# Designing a minibinder for a FabA/FabZ dehydratase

The target is a FabA/FabZ-type beta-hydroxyacyl-(acyl-carrier-protein) dehydratase from Desulfuromonadales. The binding site spans a strand, the start of a helix and nearby loops.

Target sequence: MSRIKAEIQQCMSGPERDGATIGARFRFPAGFIGFQGHFPGNSVLAGACQIQCALTAMEKGLGKAVALREIVLAKFVAPVLPEQEITCLVSDCADTPGEWLCRARITRGDERVAELRLRVCLVDEAEGRRDP

Starting binder, 93 residues: MSELEKIEKFKRDIIAKIRKKLKEAGGKEPLTPEEEQRLLSYLLPALELNDGDIKMKVEIILPANEGKLYRFTIEIEFKKGELKTKVDVSEEN

The two are predicted to dock like this:
Amino acid sequence: MSRIKAEIQQCMSGPERDGATIGARFRFPAGFIGFQGHFPGNSVLAGACQIQCALTAMEKGLGKAVALREIVLAKFVAPVLPEQEITCLVSDCADTPGEWLCRARITRGDERVAELRLRVCLVDEAEGRRDP
Amino acid sequence: MSELEKIEKFKRDIIAKIRKKLKEAGGKEPLTPEEEQRLLSYLLPALELNDGDIKMKVEIILPANEGKLYRFTIEIEFKKGELKTKVDVSEEN
Repeated sequence: MSRIKAEIQQCMSGPERDGATIGARFRFPAGFIGFQGHFPGNSVLAGACQIQCALTAMEKGLGKAVALREIVLAKFVAPVLPEQEITCLVSDCADTPGEWLCRARITRGDERVAELRLRVCLVDEAEGRRDP
Repeated sequence: MSELEKIEKFKRDIIAKIRKKLKEAGGKEPLTPEEEQRLLSYLLPALELNDGDIKMKVEIILPANEGKLYRFTIEIEFKKGELKTKVDVSEEN
């Protein structure tokens, strides 16, 4: 189903967790499917891929699967082009019963790229079961 | 009817709403093809990230002429197989 998720994971460095903050870096080659999306010739990284970067950083930093429940806000400020490294910082995960509200900031160097407020739930206990 | 035809219809419908709101906000410049592609690339997460109901609010900042910035605010709700969108455009500065 999520072939783009697998490719995003392959392009990730990290994550590193520092307290309540999870950081990860991503760099996508020109042939990455997220530049093609549904629009031939589009060289800008799709919003879905940027949101998936944050979700993947959460999953790997927490060691648990997450499911997206709501995009409370996705603010896209600057485009991401092929081969540009971006940093995704996930923080301020306010804990509510069964759901988390998290902030994610995506930057390229010192430049703001995107600001995200995501409502997610952890699915490891309900779906993943105790593996091995 | 192909899945590609459904996506193309969504793209036309959302761009038409954006153009209407831009004109109502006093916008004198039409969107360039590049600007349209950028807007669409940010808006399709609802169609690709979720097999069920979802609600989202997207803000996109694009440069306009003469140093102005446009702020596109798009609310998207996918519920029970129905896609609803609301678009607003305002000057950021």

The binder lays its second helix against target G47, A48, I51 and F76, and pairs its first strand with target I71 to F76. All structures and outcomes here are computed predictions, untested by experiment. Mutations are always in the binder, and the starting design is the first running best.

## The helix and the paired strands

What follows from V58→H and I61→V in the first strand? V58 rests on target F76, while I61 touches target K75 and shares a backbone hydrogen bond with F76. The variant ranks about level and is not kept. H58 adds target A74, and V61 trades K75 for V77 while retaining the bond, which may explain the tolerance.

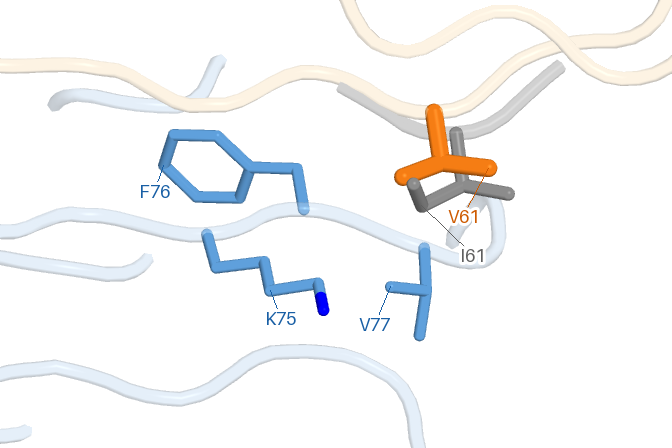
I61→V beside target K75, F76 and V77, with the old side chain gray, the new one orange and target residues blue. Dashes in these pictures mark polar contacts in a single prediction; the discussion ignores those that don't recur across predictions.

How do the helix mutations R38→Q, Y42→F and L44→M fare? R38 grazes target V44 and P79, Y42 lies on target F76, and L44 has no lasting contact. Predicted binding is weaker. Q38 brushes only P79, and F42 adds target G47. Binder R71 now sits near target K75, possibly a repulsion, but no single mutation can be blamed.

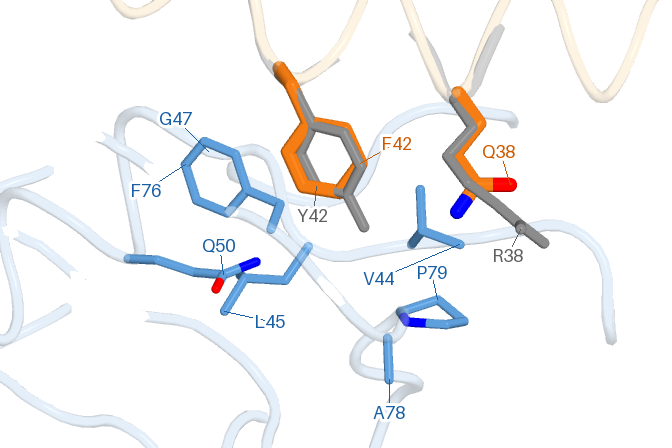
Y42→F and R38→Q near target V44, G47, F76 and P79.

What about L40→M with Y42→H? L40 makes no regular contact, and Y42 leans on target F76. The ranking is essentially unchanged, so the running best stays. H42 touches target G47 and F76, suggesting that another flat ring can serve, and binder E92 forms a salt bridge with target K75.

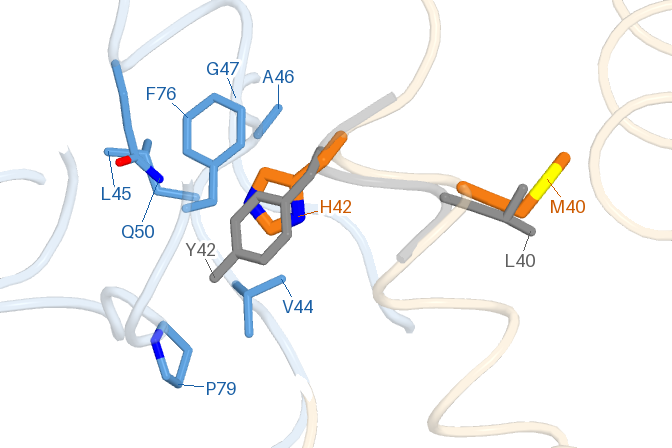
Y42→H and L40→M near target G47, F76 and P79.

What happens with R38→E, S41→E and E59→Q? R38 skims target V44 and P79, and S41 has a backbone hydrogen bond to target G47. E59 touches target L73 and K75 and bonds through its backbone to A74 and F76. The variant is predicted to bind far worse, with no reliable placement on the target. Losing the acid beside K75 or burying one at position 41 could each contribute.

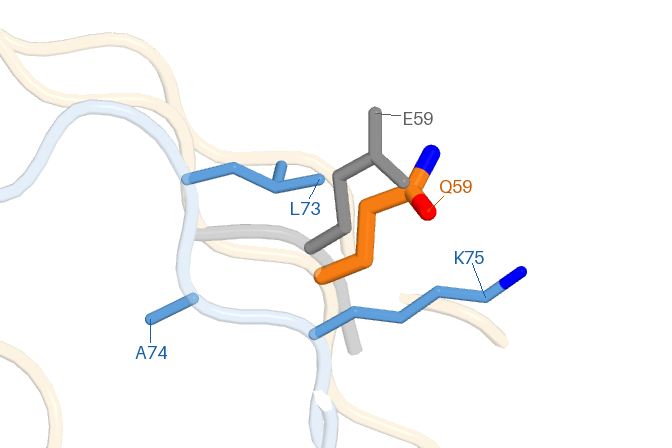
E59→Q beside target L73, A74 and K75.

Do L40→F and I60→M matter? L40 has no settled contact, and strand residue I60 only brushes target F76. The variant ranks much lower. The new side chains engage the target no differently, and although binder R71 approaches target K75, the contacts do not explain so large a drop.

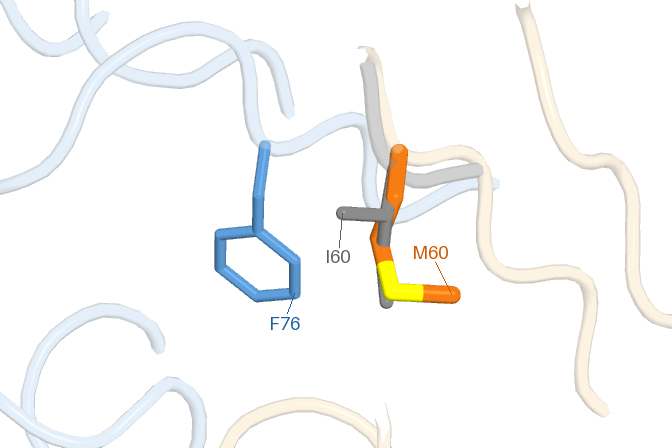
I60→M beside target F76.

What do S41→F, L44→T and K57→V do? S41 bonds to the backbone of target G47, and L44 stays clear. K57 touches target L73 and makes backbone bonds to I71 and A74. Predicted binding is much weaker. F41 meets target V44, L45 and A46, but the backbone bonds to G47 and I71 vanish, as does binder I61's bond to target F76. A new salt bridge from binder E59 to target K75 does not compensate. The bulky ring may displace the binder, though the valine could also disturb the pairing.

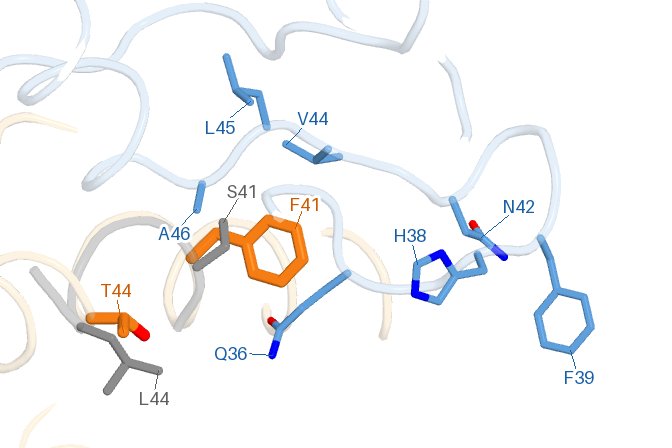
S41→F and L44→T near target F39, V44, L45 and A46.

## The surface around target A48 and I51

How does the binder respond to E48→A, L49→H and I60→Q? L49 nestles against target A48, I51 and L68, while E48 and I60 graze target A48 and F76, respectively. The variant ranks far lower, and its position on the target is uncertain. A polar histidine plausibly suits this nonpolar patch poorly, although it is not tested alone.

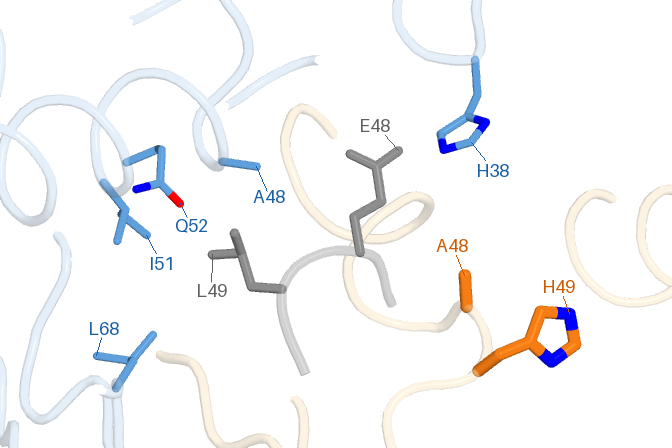
L49→H and E48→A, overlaid on the earlier design's pose, near target A48, I51 and L68.

And L49→D with M56→L? L49 covers that same patch, and strand residue M56 touches target I71. This variant is predicted to bind much worse, again without a dependable pose. Burying an aspartate is costly, and both results fit a need for a hydrophobic residue at 49, though L56 may share the blame.

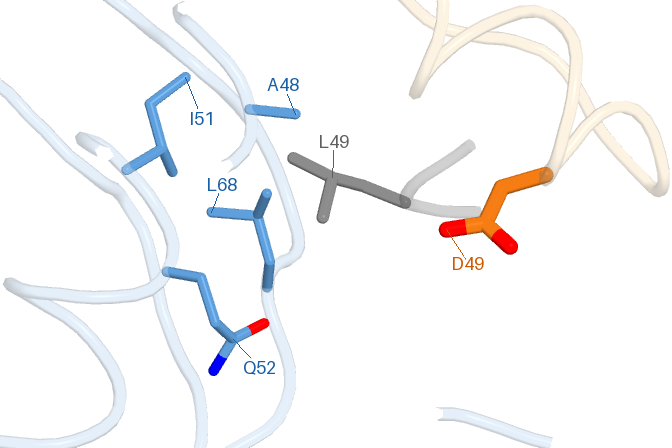
L49→D, overlaid on the earlier design's pose, near target A48, I51 and L68.

What comes of P45→I and E48→V? P45 sits against target G47, A48 and I51, and E48 just reaches A48. Predicted binding is stronger, making this the running best. I45 contacts target G47, I51, I71 and F76, V48 settles on target A48, and binder Q37 meets target F39. The pair probably buries more nonpolar surface, and removing proline may steady the helix.

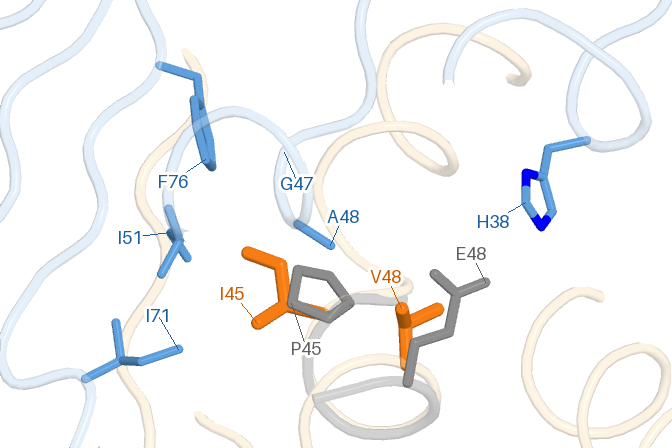
P45→I and E48→V among target G47, A48, I51, I71 and F76.

## The loop before target G47

What is the effect of Q37→S, S41→Q and K57→R? Q37 touches target F39, S41 bonds to target G47, and K57 pairs with target I71 and A74 while touching L73. The variant ranks about the same and is set aside. All these contacts survive, and Q41 adds target V44, apparently to little net effect.

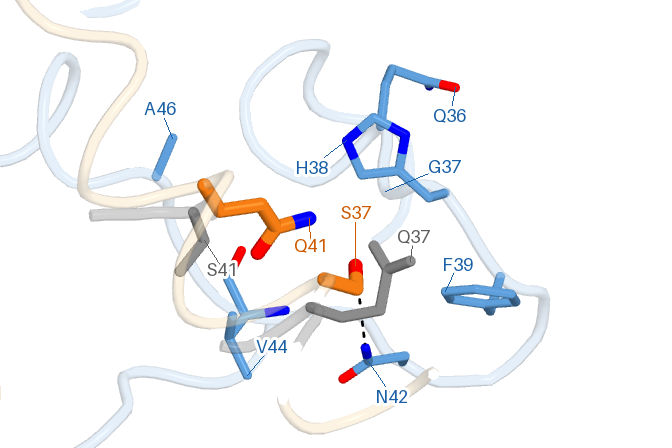
S41→Q and Q37→S near target Q36, F39, V44 and A46.

What if S41→Q comes with V87→I instead? S41 has its bond to target G47, while V87, in the third strand, is off the interface. The variant ranks far lower. Yet Q41 keeps that bond, touches target V44 and hydrogen-bonds to the backbones of target Q36 and V44. The contacts do not account for the loss. Since the previous variant tolerates Q41, I87 might disturb the binder's fold.

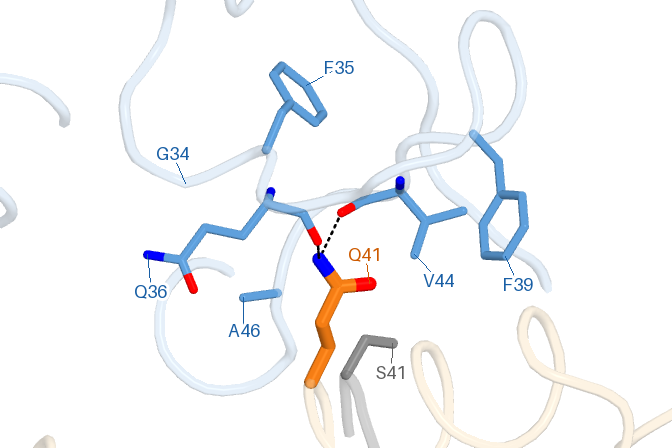
S41→Q near target Q36, F39, V44 and A46.

Where do S41→T, K57→R and F78→V lead? S41 and K57 make the backbone bonds just described, and F78, in the second strand, has no stable target contact. The variant is predicted to bind better and becomes the running best. T41 keeps its bond and adds target A46, R57 reproduces the lysine's contacts, and binder K55 reaches target E70. Threonine's extra methyl may fit the loop snugly, but the credit cannot be divided.

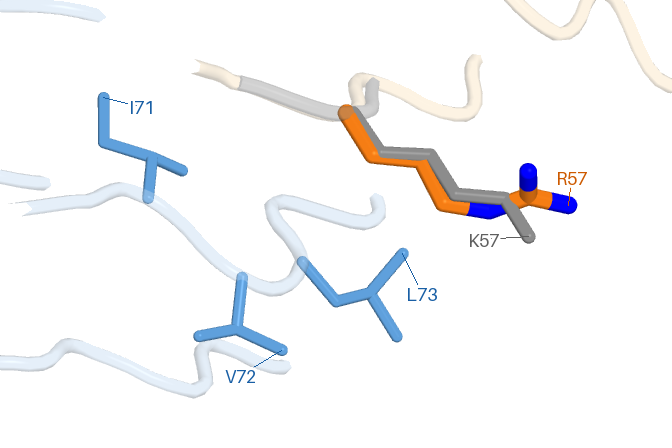
K57→R beside target I71, V72 and L73.

## Where helix and strand meet

How do P30→N, I45→M and N50→G compare? In the running best's model, I45 touches only target A48. Of the two loop residues, P30 has no persistent contact and N50 grazes target L68. The variant ranks higher, and all three mutations are carried forward. M45 spans target G47, A48, I51, I71 and F76, and binder T41 gains target V44. Flexible methionine likely fills this hollow well, though N30 and G50, both clear of the target, may help indirectly.

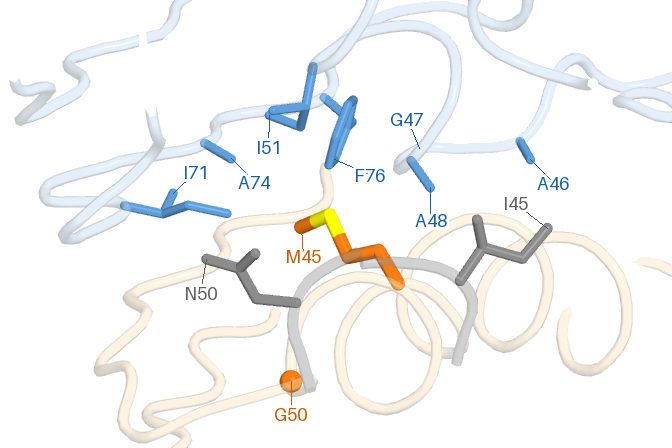
I45→M and N50→G near target G47, A48, I51, I71 and F76.

What results from P33→I and I54→V? Helix residue P33 is off the interface, and strand residue I54 lies against target L68 and E70. Predicted binding is about the same, and the running best stands. The shorter V54 loses both contacts, suggesting that they contribute little.

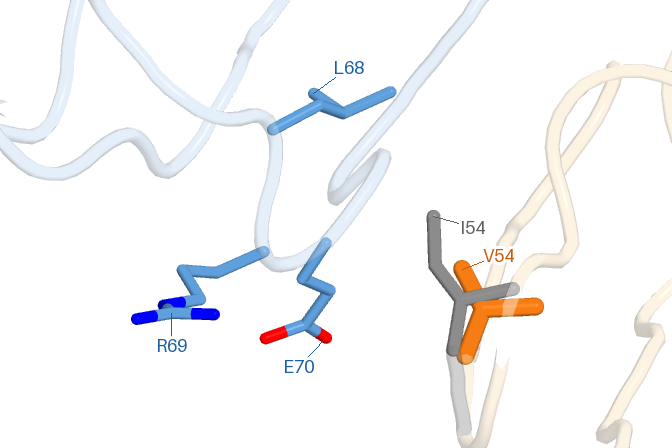
I54→V beside target L68, R69 and E70.

How about Q37→S, T41→Q and M45→I? Q37 touches target F39, T41 lies on target V44 and A46, and M45 fills its hollow. The variant is predicted to bind worse. S37 retains F39, Q41 exchanges A46 for hydrogen bonds to the backbones of target Q36 and V44, and I45 falls short of target I71. The lost packing may outweigh the added bonds.

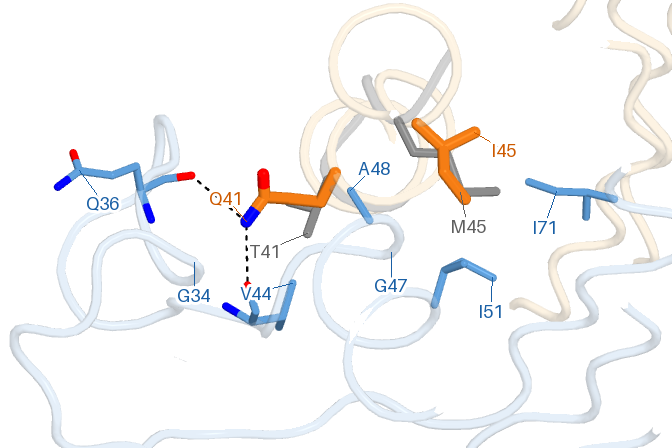
T41→Q and M45→I near target Q36, V44, A48, I51 and I71.

What do K11→Y, Y42→L and R57→H bring? K11, in the first helix, is off the interface, Y42 rests on target F76, and R57 pairs with target I71 and A74 beside L73. Predicted binding is far weaker, and no trustworthy pose emerges. Losing the ring at 42 or the long side chain at 57 could be responsible, as could a disturbed fold.

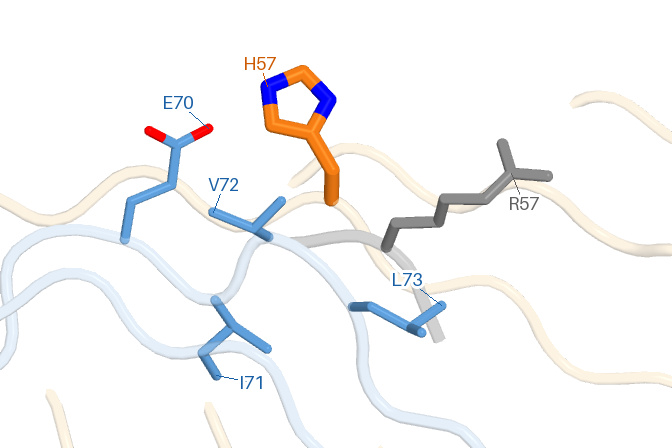
R57→H beside target E70, I71, V72 and L73.

## What this target wants

The best design carries P30→N, S41→T, P45→M, E48→V, N50→G, K57→R and F78→V. It ranks far higher than the start, with a confidently modelled interface.

Final binder: MSELEKIEKFKRDIIAKIRKKLKEAGGKENLTPEEEQRLLTYLLMALVLGDGDIKMRVEIILPANEGKLYRFTIEIEVKKGELKTKVDVSEEN

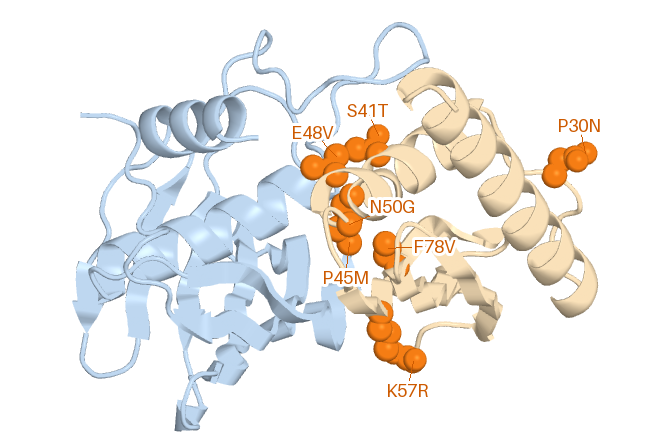
The final complex, with the target pale blue, the binder pale orange and side chains that differ from the start as orange spheres.

The predictions favor a nonpolar helix face beside an intact strand pairing, although every variant combines mutations. On the binder's helix, they favor methionine at 45, reaching target I51, I71 and F76, with valine at 48 and leucine at 49 covering target A48. Position 41 suits a compact threonine that keeps the backbone bond to target G47, and position 42 a ring against target F76.

Along the strand, binder positions 55, 57, 59 and 61 supply backbone bonds to target I71, A74 and F76. The favored designs keep lysine or arginine at 57, glutamate at 59 beside target K75, and hydrophobic residues at 56, 58 and 61.

The predictions argue against polar or charged residues at 49, phenylalanine or glutamate at 41, and broken backbone pairing. Extra hydrogen bonds do not guarantee a higher rank, and mutations away from the interface are not necessarily harmless.